# Design review: an antibody Fv against HlyU

The target is the transcriptional activator HlyU from Hyphomicrobiales.

Target sequence: MAGFLKRLFGGGGEETSNPENQKPNEIYKEVEIRANPMKDSSGQWRVAGTVTKNIDGVNATRKFIRADLVQGKDEAIAASVNKAKMIIDQNGPSLWKGDDNQPV

Starting Fv, with heavy (HC) and light (LC) chains each numbered sequentially: VH: QVQLVQSGAEVKKPGASVKVSCKAFGYTFTEHPMHWVRQAPGQGLEWVGWIQPGNGATRYAQKFQGRVTMTRDTSISTAYMELSRLRSDDTAVYYCARLALSSDDPDDSWGQGTMVTVSS VL: DIQMTQSPSSVSASVGDRVTIACQASQYINTFLNWYQQRPGKAPQLLIYKASSLYSGVPSRFSGSGSGTDFTLTINSLQPEDFATYYCQQFYNLPLTFGGGTKLEIK

A model of the two together, with the target as the first chain:
Amino acid sequence: MAGFLKRLFGGGGEETSNPENQKPNEIYKEVEIRANPMKDSSGQWRVAGTVTKNIDGVNATRKFIRADLVQGKDEAIAASVNKAKMIIDQNGPSLWKGDDNQPV
Amino acid sequence: QVQLVQSGAEVKKPGASVKVSCKAFGYTFTEHPMHWVRQAPGQGLEWVGWIQPGNGATRYAQKFQGRVTMTRDTSISTAYMELSRLRSDDTAVYYCARLALSSDDPDDSWGQGTMVTVSS
Amino acid sequence: DIQMTQSPSSVSASVGDRVTIACQASQYINTFLNWYQQRPGKAPQLLIYKASSLYSGVPSRFSGSGSGTDFTLTINSLQPEDFATYYCQQFYNLPLTFGGGTKLEIK
């Protein structure tokens, strides 16, 4: 019930929790980047998203959420994509090790 | 040369089980996933699941979950697929295959297929 | 599950013709799509891997293109041995899924 009510008050956004159904914002070094900035209570947008890589027919996905806030949604999308590229470059192959349930 | 050789045709009654074998030649069996794909007469291809022979890990298509078991014996480079509680709509040719799913492992090789017929 | 829709379901063509077969995914799959040929009574054989890469030993009259959701297999200068059924297969996510097939009949 709570999740249903939040979706009603949050407007007509995406209902699925599987972002892989959507075209990525960018493909960087064979990694699919999807921006998913989150609007906070002050009306600003938190930098967030996912990175996905196909490893032998199985997609591995890592979620990232950052403290960074920006005022515009389009600016937040761009910032999220740039942050994802930094995460990919800084972690290299180790990004895909471990549990994909934890934010990176 | 990669080669996959499967066990012979089977005729089963509804409710029985079948176990198909697939012996691998010409590559390191434990380094590549083995897939199972079936094809009912006159129909298309349907993925059943896969096994990683090195550690025995498996994934099954949801429709077969609870009825299929994939195993292997690494000492003889052989994979197995067992399907239980057979029904007439399980009648199909069952293939084992090493599939080309990355540029690092582009080899694609299929067994000759094993016909499983389920009839009363 | 990712649904793969092939069209046409069958086609008749003459030797020397150019044939195009389409495959559409129900969601984004990048280029993670293979094309198979299956001759009657035989196991499938890989033609094109990862949308556009010609598999070893496959004649150059076969080519593949596409990304995202829309993919095409093209056979230039059709030969008698190309009588077969053709399947696309996605490997973006499990379960792996195949298109319904396109039966190519030679006139």

All structures here are predicted, and every outcome comes from scoring those modelled interfaces rather than from measurement.

## 1. LC Y92F

LC Y92F, in CDR-L3, scores far below the starting design. The original tyrosine hydrogen-bonds to target E32 and R34 and rests against E32, while its backbone bonds to target N54 and N59. With phenylalanine, the Fv can no longer be placed reliably on the target. The substitution removes only the hydroxyl, which suggests that a bare ring is a poor partner for these charged strand residues. The starting design remains the parent sequence.

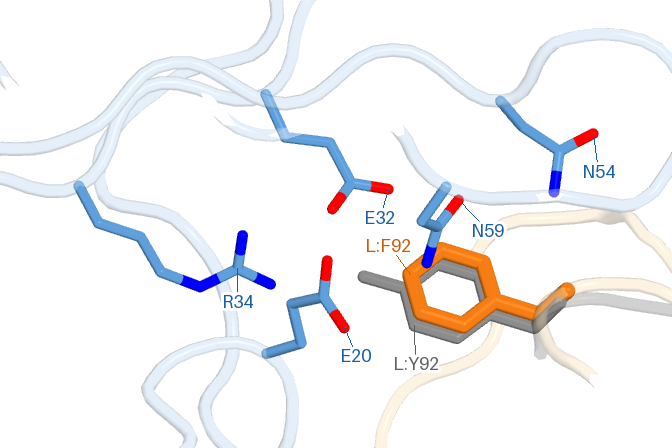
LC Y92F is overlaid on the earlier pose, with the old side chain gray, the new one orange and target E20, E32, R34, N54 and N59 blue. Only one of the repeated predictions is pictured each time, with dashes for its possible hydrogen bonds; the description keeps to bonds found in a majority of the models.

## 2. LC Y92R/N93G

Predicted affinity decreases with LC Y92R/N93G. The pair replaces both the tyrosine that bonds to target E32 and R34 and the neighboring asparagine that bonds to target E20. No dependable pose emerges to show what the new residues do. Glycine has no side chain to offer and may loosen CDR-L3, but this step cannot divide the loss between the substitutions. The pair is dropped.

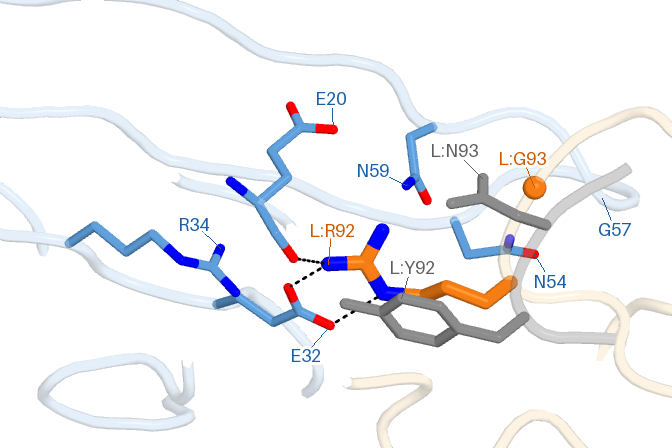
LC Y92R/N93G is shown with target E20, E32, R34, N54, G57 and N59.

## 3. HC D105N

HC D105N, in CDR-H3, gives a predicted gain. The aspartate has no stable contact with the target, whereas the asparagine hydrogen-bonds to D56 in a target loop. HC S102 also gains a hydrogen bond to D56, and LC Y92 settles against target N59.

Asparagine is nearly the same size as aspartate, but it is neutral and can donate hydrogen bonds. The likely explanation is that a group repelled by target D56 becomes one that can pair with it. HC D105N enters the parent sequence.

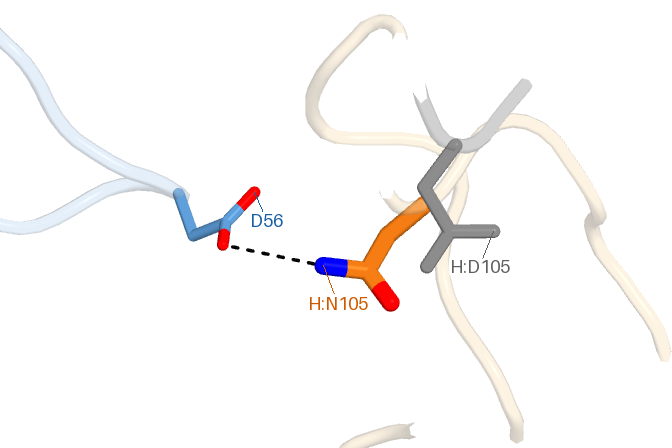
HC D105N is shown with target D56.

## 4. LC N30Y

LC N30Y, in CDR-L1, brings a large predicted loss. The asparagine hydrogen-bonds to target E32, the same carboxylate that LC Y92 engages. The variant's placement is too uncertain to assign new contacts. Tyrosine can also donate a hydrogen bond, but its hydroxyl lies much farther from the backbone, so it may overshoot E32 or crowd its neighbors. LC N30 stays.

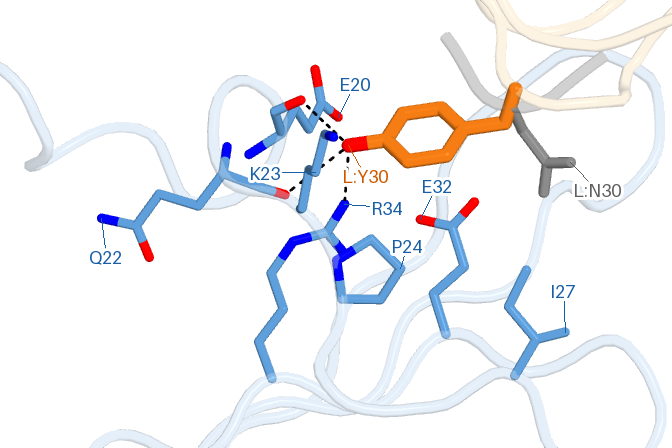
LC N30Y is shown with target E20, Q22, K23, P24, I27, E32 and R34.

## 5. LC Y28T

By the score, LC Y28T is far inferior to the parent sequence. This CDR-L1 tyrosine lies against target loop residues Q22, K23 and P24, and the threonine variant finds no convincing pose. Proline rings and the aliphatic parts of long side chains make good surfaces for an aromatic ring. Threonine retains a hydroxyl but is probably too short to cover that stretch, and it is not kept.

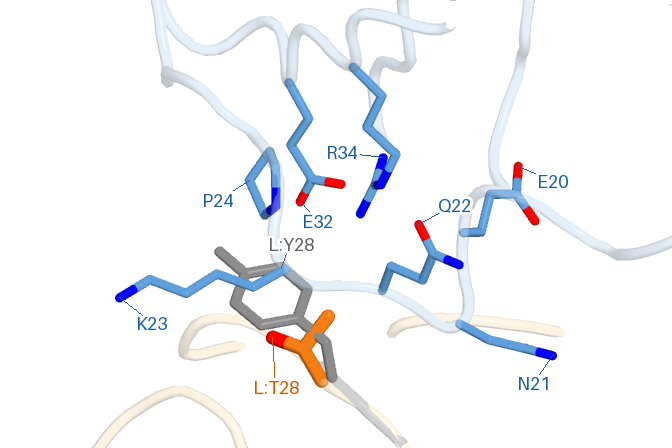
LC Y28T is overlaid on the earlier pose, with target E20, N21, Q22, K23, P24, E32 and R34.

## 6. HC L101K/LC Q27L

Predicted affinity decreases sharply with HC L101K/LC Q27L. In the parent sequence, HC L101 in CDR-H3 leans on target D56. LC Q27 in CDR-L1 hydrogen-bonds to the backbone of target E20, and it both touches and bonds to target N21.

A lysine near D56 looks reasonable by charge, but there is no reliable model to show a salt bridge forming. Leucine at LC 27, meanwhile, cannot reproduce the hydrogen bonds of an amide side chain. Either substitution or both could be responsible, and neither is carried forward.

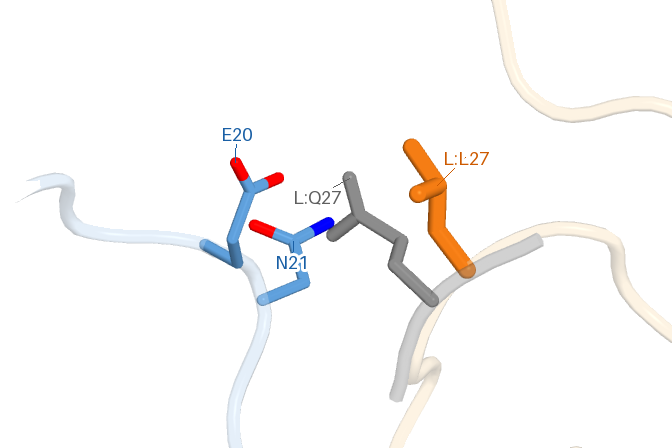
LC Q27L is shown with target E20 and N21.

## 7. LC Y28R

LC Y28R scores far below the parent sequence. The ring that covers target Q22, K23 and P24 is removed, and the prediction does not settle on a binding mode. Arginine has ample reach, so length alone appears insufficient here. Its flexibility, or its positive charge near target K23, may count against it. The parent sequence is unchanged.

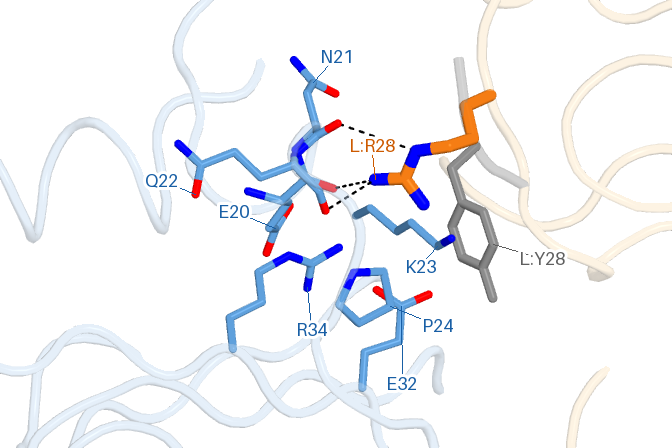
LC Y28R is shown with target E20, N21, Q22, K23, P24, E32 and R34.

## 8. LC Y28N

A large predicted loss follows LC Y28N. The complex again becomes uncertain without the tyrosine's contact along target Q22 to P24. Asparagine offers hydrogen bonding but little nonpolar surface, so the result fits the idea that this loop needs a broad face to lie against. The substitution is discarded.

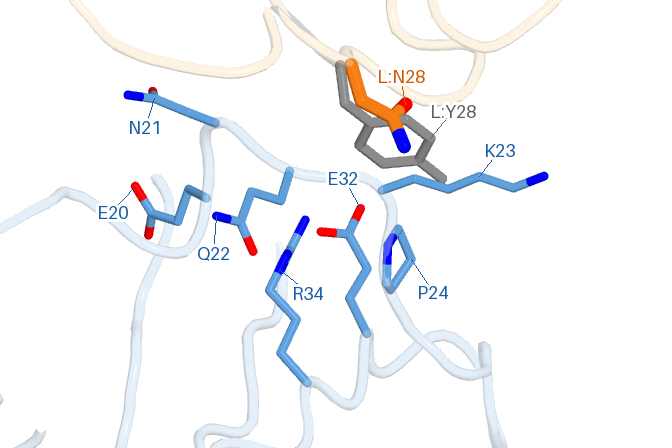
LC Y28N is overlaid on the earlier pose, with target E20, N21, Q22, K23, P24, E32 and R34.

## 9. HC N105L/LC F91R

HC N105L/LC F91R scores about level with the parent sequence. The pose shifts, leucine at HC 105 makes no lasting contact, and target D56 loses its hydrogen bonds from HC N105 and S102. In CDR-L3, the backbone bond from LC F91 to target N54 gives way to an arginine that only grazes target N54 and G57.

These contacts would suggest a loss and do not explain the even result. Neither substitution can be called neutral on its own, and the pair is not adopted.

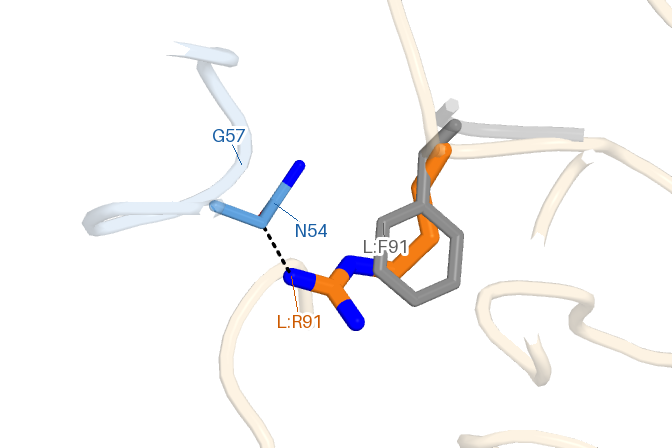
LC F91R is shown with target N54 and G57, with the old binder overlaid on the new pose.

## 10. LC Y28Q

With LC Y28Q, predicted affinity decreases steeply. No trustworthy arrangement replaces the tyrosine's packing against target Q22, K23 and P24. Glutamine reaches farther than asparagine yet fares similarly, which suggests that an amide of either length cannot stand in for the ring. LC Y28 is retained.

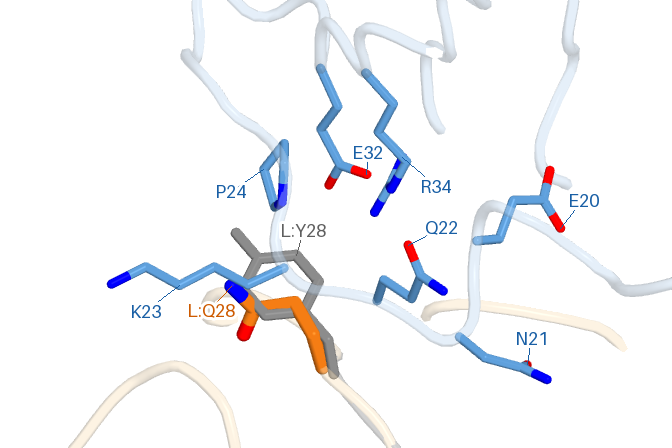
LC Y28Q is overlaid on the earlier pose, with target E20, N21, Q22, K23, P24, E32 and R34.

## 11. LC Y92P

LC Y92P is far inferior by the score. The tyrosine bonds to target E32 and R34, lies against E32 and N59, and uses its backbone to bond to N54 and N59. The proline variant has no well-defined pose. Proline removes the polar side chain, lacks a backbone NH and restricts the loop's shape, so it may disrupt side-chain and backbone contacts together. It is not carried forward.

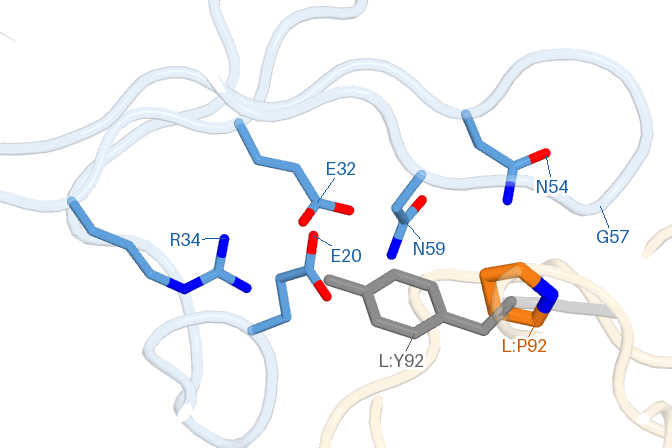
LC Y92P is overlaid on the earlier pose, with target E20, E32, R34, N54, G57 and N59.

## 12. LC Y28L

LC Y28L produces a large predicted loss. Leucine could in principle supply nonpolar contact with target Q22 to P24, but the modelled complex is unreliable. Hydrophobicity alone therefore seems inadequate. Taken with threonine, arginine, asparagine and glutamine, this points to a need for tyrosine's large, flat shape, although a role for its hydroxyl is not excluded. The parent sequence keeps LC Y28.

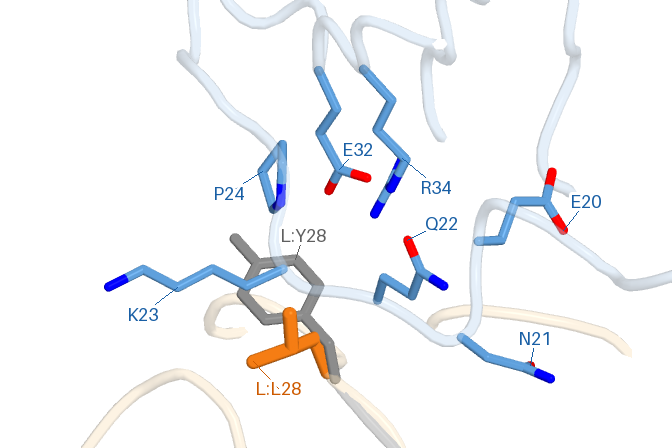
LC Y28L is overlaid on the earlier pose, with target E20, N21, Q22, K23, P24, E32 and R34.

## 13. LC N93S

LC N93S, in CDR-L3, scores far below the parent sequence. The asparagine hydrogen-bonds to E20 in a helical segment of the target, and with serine the Fv's position is unresolved. Serine is polar but shorter, and may be unable to span the same gap. This single substitution shows that LC 93 is sensitive in itself, making N93G a plausible contributor to the loss in step 2. LC N93 stays.

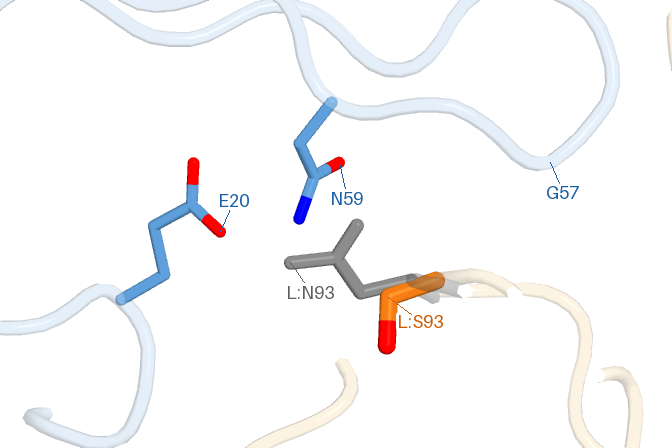
LC N93S is shown with target E20, G57 and N59.

## 14. LC Y92R/L96Y

Predicted affinity increases with LC Y92R/L96Y, both in CDR-L3. LC R92 forms a salt bridge with target E32 and hydrogen-bonds to N59 and the backbone of E20. It preserves the tyrosine's packing and backbone bond with target N59, but gives up the bonds to R34 and N54 and brings a like charge close to R34. At LC 96, where leucine has no consistent contact, tyrosine rests on target G57 and bonds to its backbone.

Elsewhere, HC S102 replaces HC L101 against target D56, LC Y28 gains contact with target N21, and LC L94 leaves target V58. HC D104 comes near the like charge of D56.

The salt bridge and the new hold on G57 plausibly outweigh these repulsions. However, Y92R also appears in the losing pair of step 2 and is never tested alone, so the gain belongs to the combination. Both substitutions join the parent sequence.

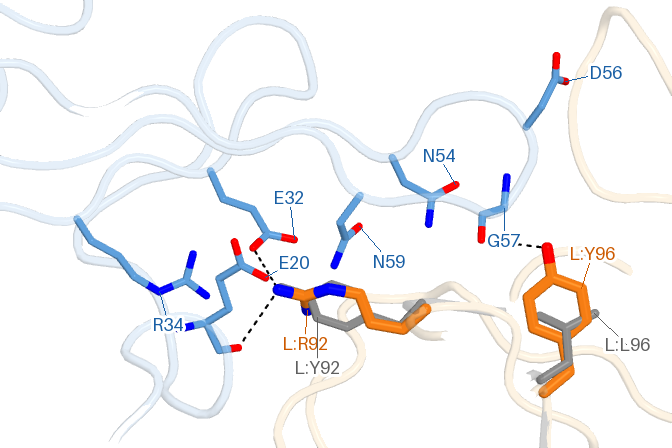
LC Y92R/L96Y is shown with target E20, E32, R34, N54, D56, G57 and N59.

## 15. HC P33R

HC P33R, in CDR-H1, is superior to the parent sequence by the score. Proline makes no persistent contact, while arginine forms a salt bridge with target D56 and hydrogen-bonds to its backbone. The close approach of HC D104 to D56 disappears, as do the packing of LC Y28 against target N21 and the side-chain bond from LC R92 to target N59.

As in step 3, the gain probably comes from giving D56 a more complementary environment, here a positive charge on a long side chain. HC P33R is carried forward.

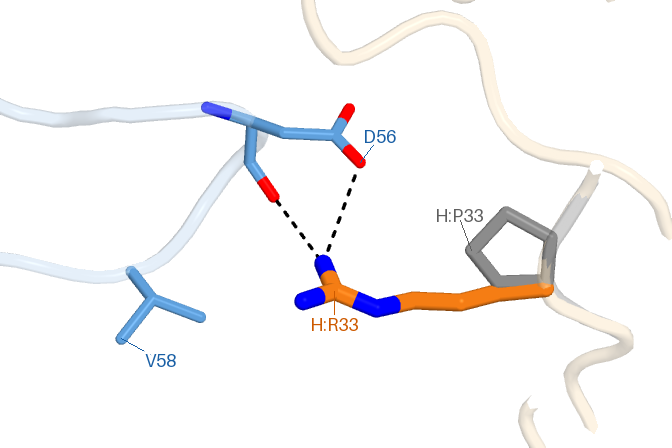
HC P33R is shown with target D56 and V58, with the old binder overlaid on the new pose.

## 16. LC Y96F

LC Y96F gives a predicted loss. Phenylalanine still lies against target G57 but cannot hydrogen-bond to its backbone. HC R33 also loses its salt bridge with target D56, and HC L101 moves from G57 to D56. Because only the hydroxyl is removed, its bond appears to matter, perhaps by holding this target loop where HC R33 can engage it. LC Y96 is retained.

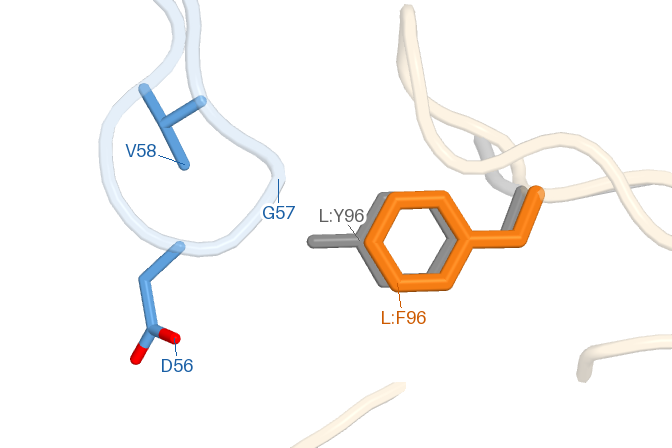
LC Y96F is shown with target D56, G57 and V58.

## The final design

The best design carries HC P33R/D105N and LC Y92R/L96Y. It scores far above the start, and its interface is predicted with moderate confidence.

Final sequence: VH: QVQLVQSGAEVKKPGASVKVSCKAFGYTFTEHRMHWVRQAPGQGLEWVGWIQPGNGATRYAQKFQGRVTMTRDTSISTAYMELSRLRSDDTAVYYCARLALSSDNPDDSWGQGTMVTVSS VL: DIQMTQSPSSVSASVGDRVTIACQASQYINTFLNWYQQRPGKAPQLLIYKASSLYSGVPSRFSGSGSGTDFTLTINSLQPEDFATYYCQQFRNLPYTFGGGTKLEIK

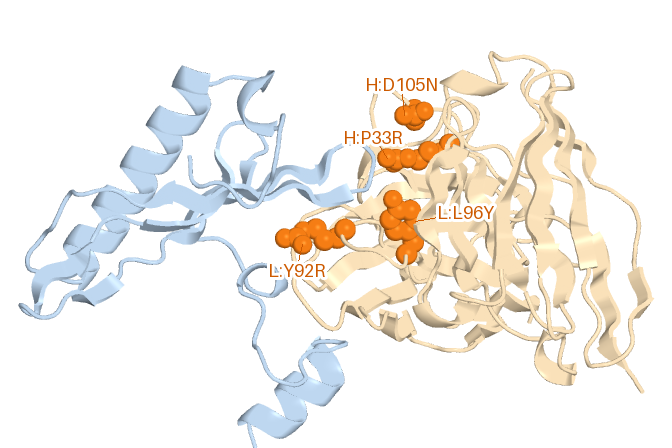
The whole final complex is shown with the target pale blue, the binder pale orange and side chains that differ from the start as orange spheres.

## What this target wants from a binder

Around target D56, the predictions favor hydrogen-bond donors and positive charge, supplied by HC R33, S102 and N105. Next to it, target G57 suits a ring with a hydroxyl that reaches its backbone, as LC Y96 provides. HC L101 and W50 add nonpolar contact with target G57 and V58, respectively.

Along target Q22 to P24, the models prefer tyrosine at LC 28 over every replacement tried, with LC Q27 bonding to the adjacent target N21. At target E32 they favor polar partners: a compact asparagine at LC 30, and at LC 92 either tyrosine or, together with LC Y96, arginine. Asparagine is also preferred at LC 93, which bonds to target E20 at the start and N59 in the final design. The backbone at LC 91 and 92 holds target N54 and N59.

The predictions argue against an acidic residue at HC 105, a nonaromatic one at LC 28, a bulky ring at LC 30, a shorter side chain at LC 93 and proline at LC 92. They also disfavor phenylalanine at LC 92 or 96, where keeping the ring does not make up for losing the hydroxyl.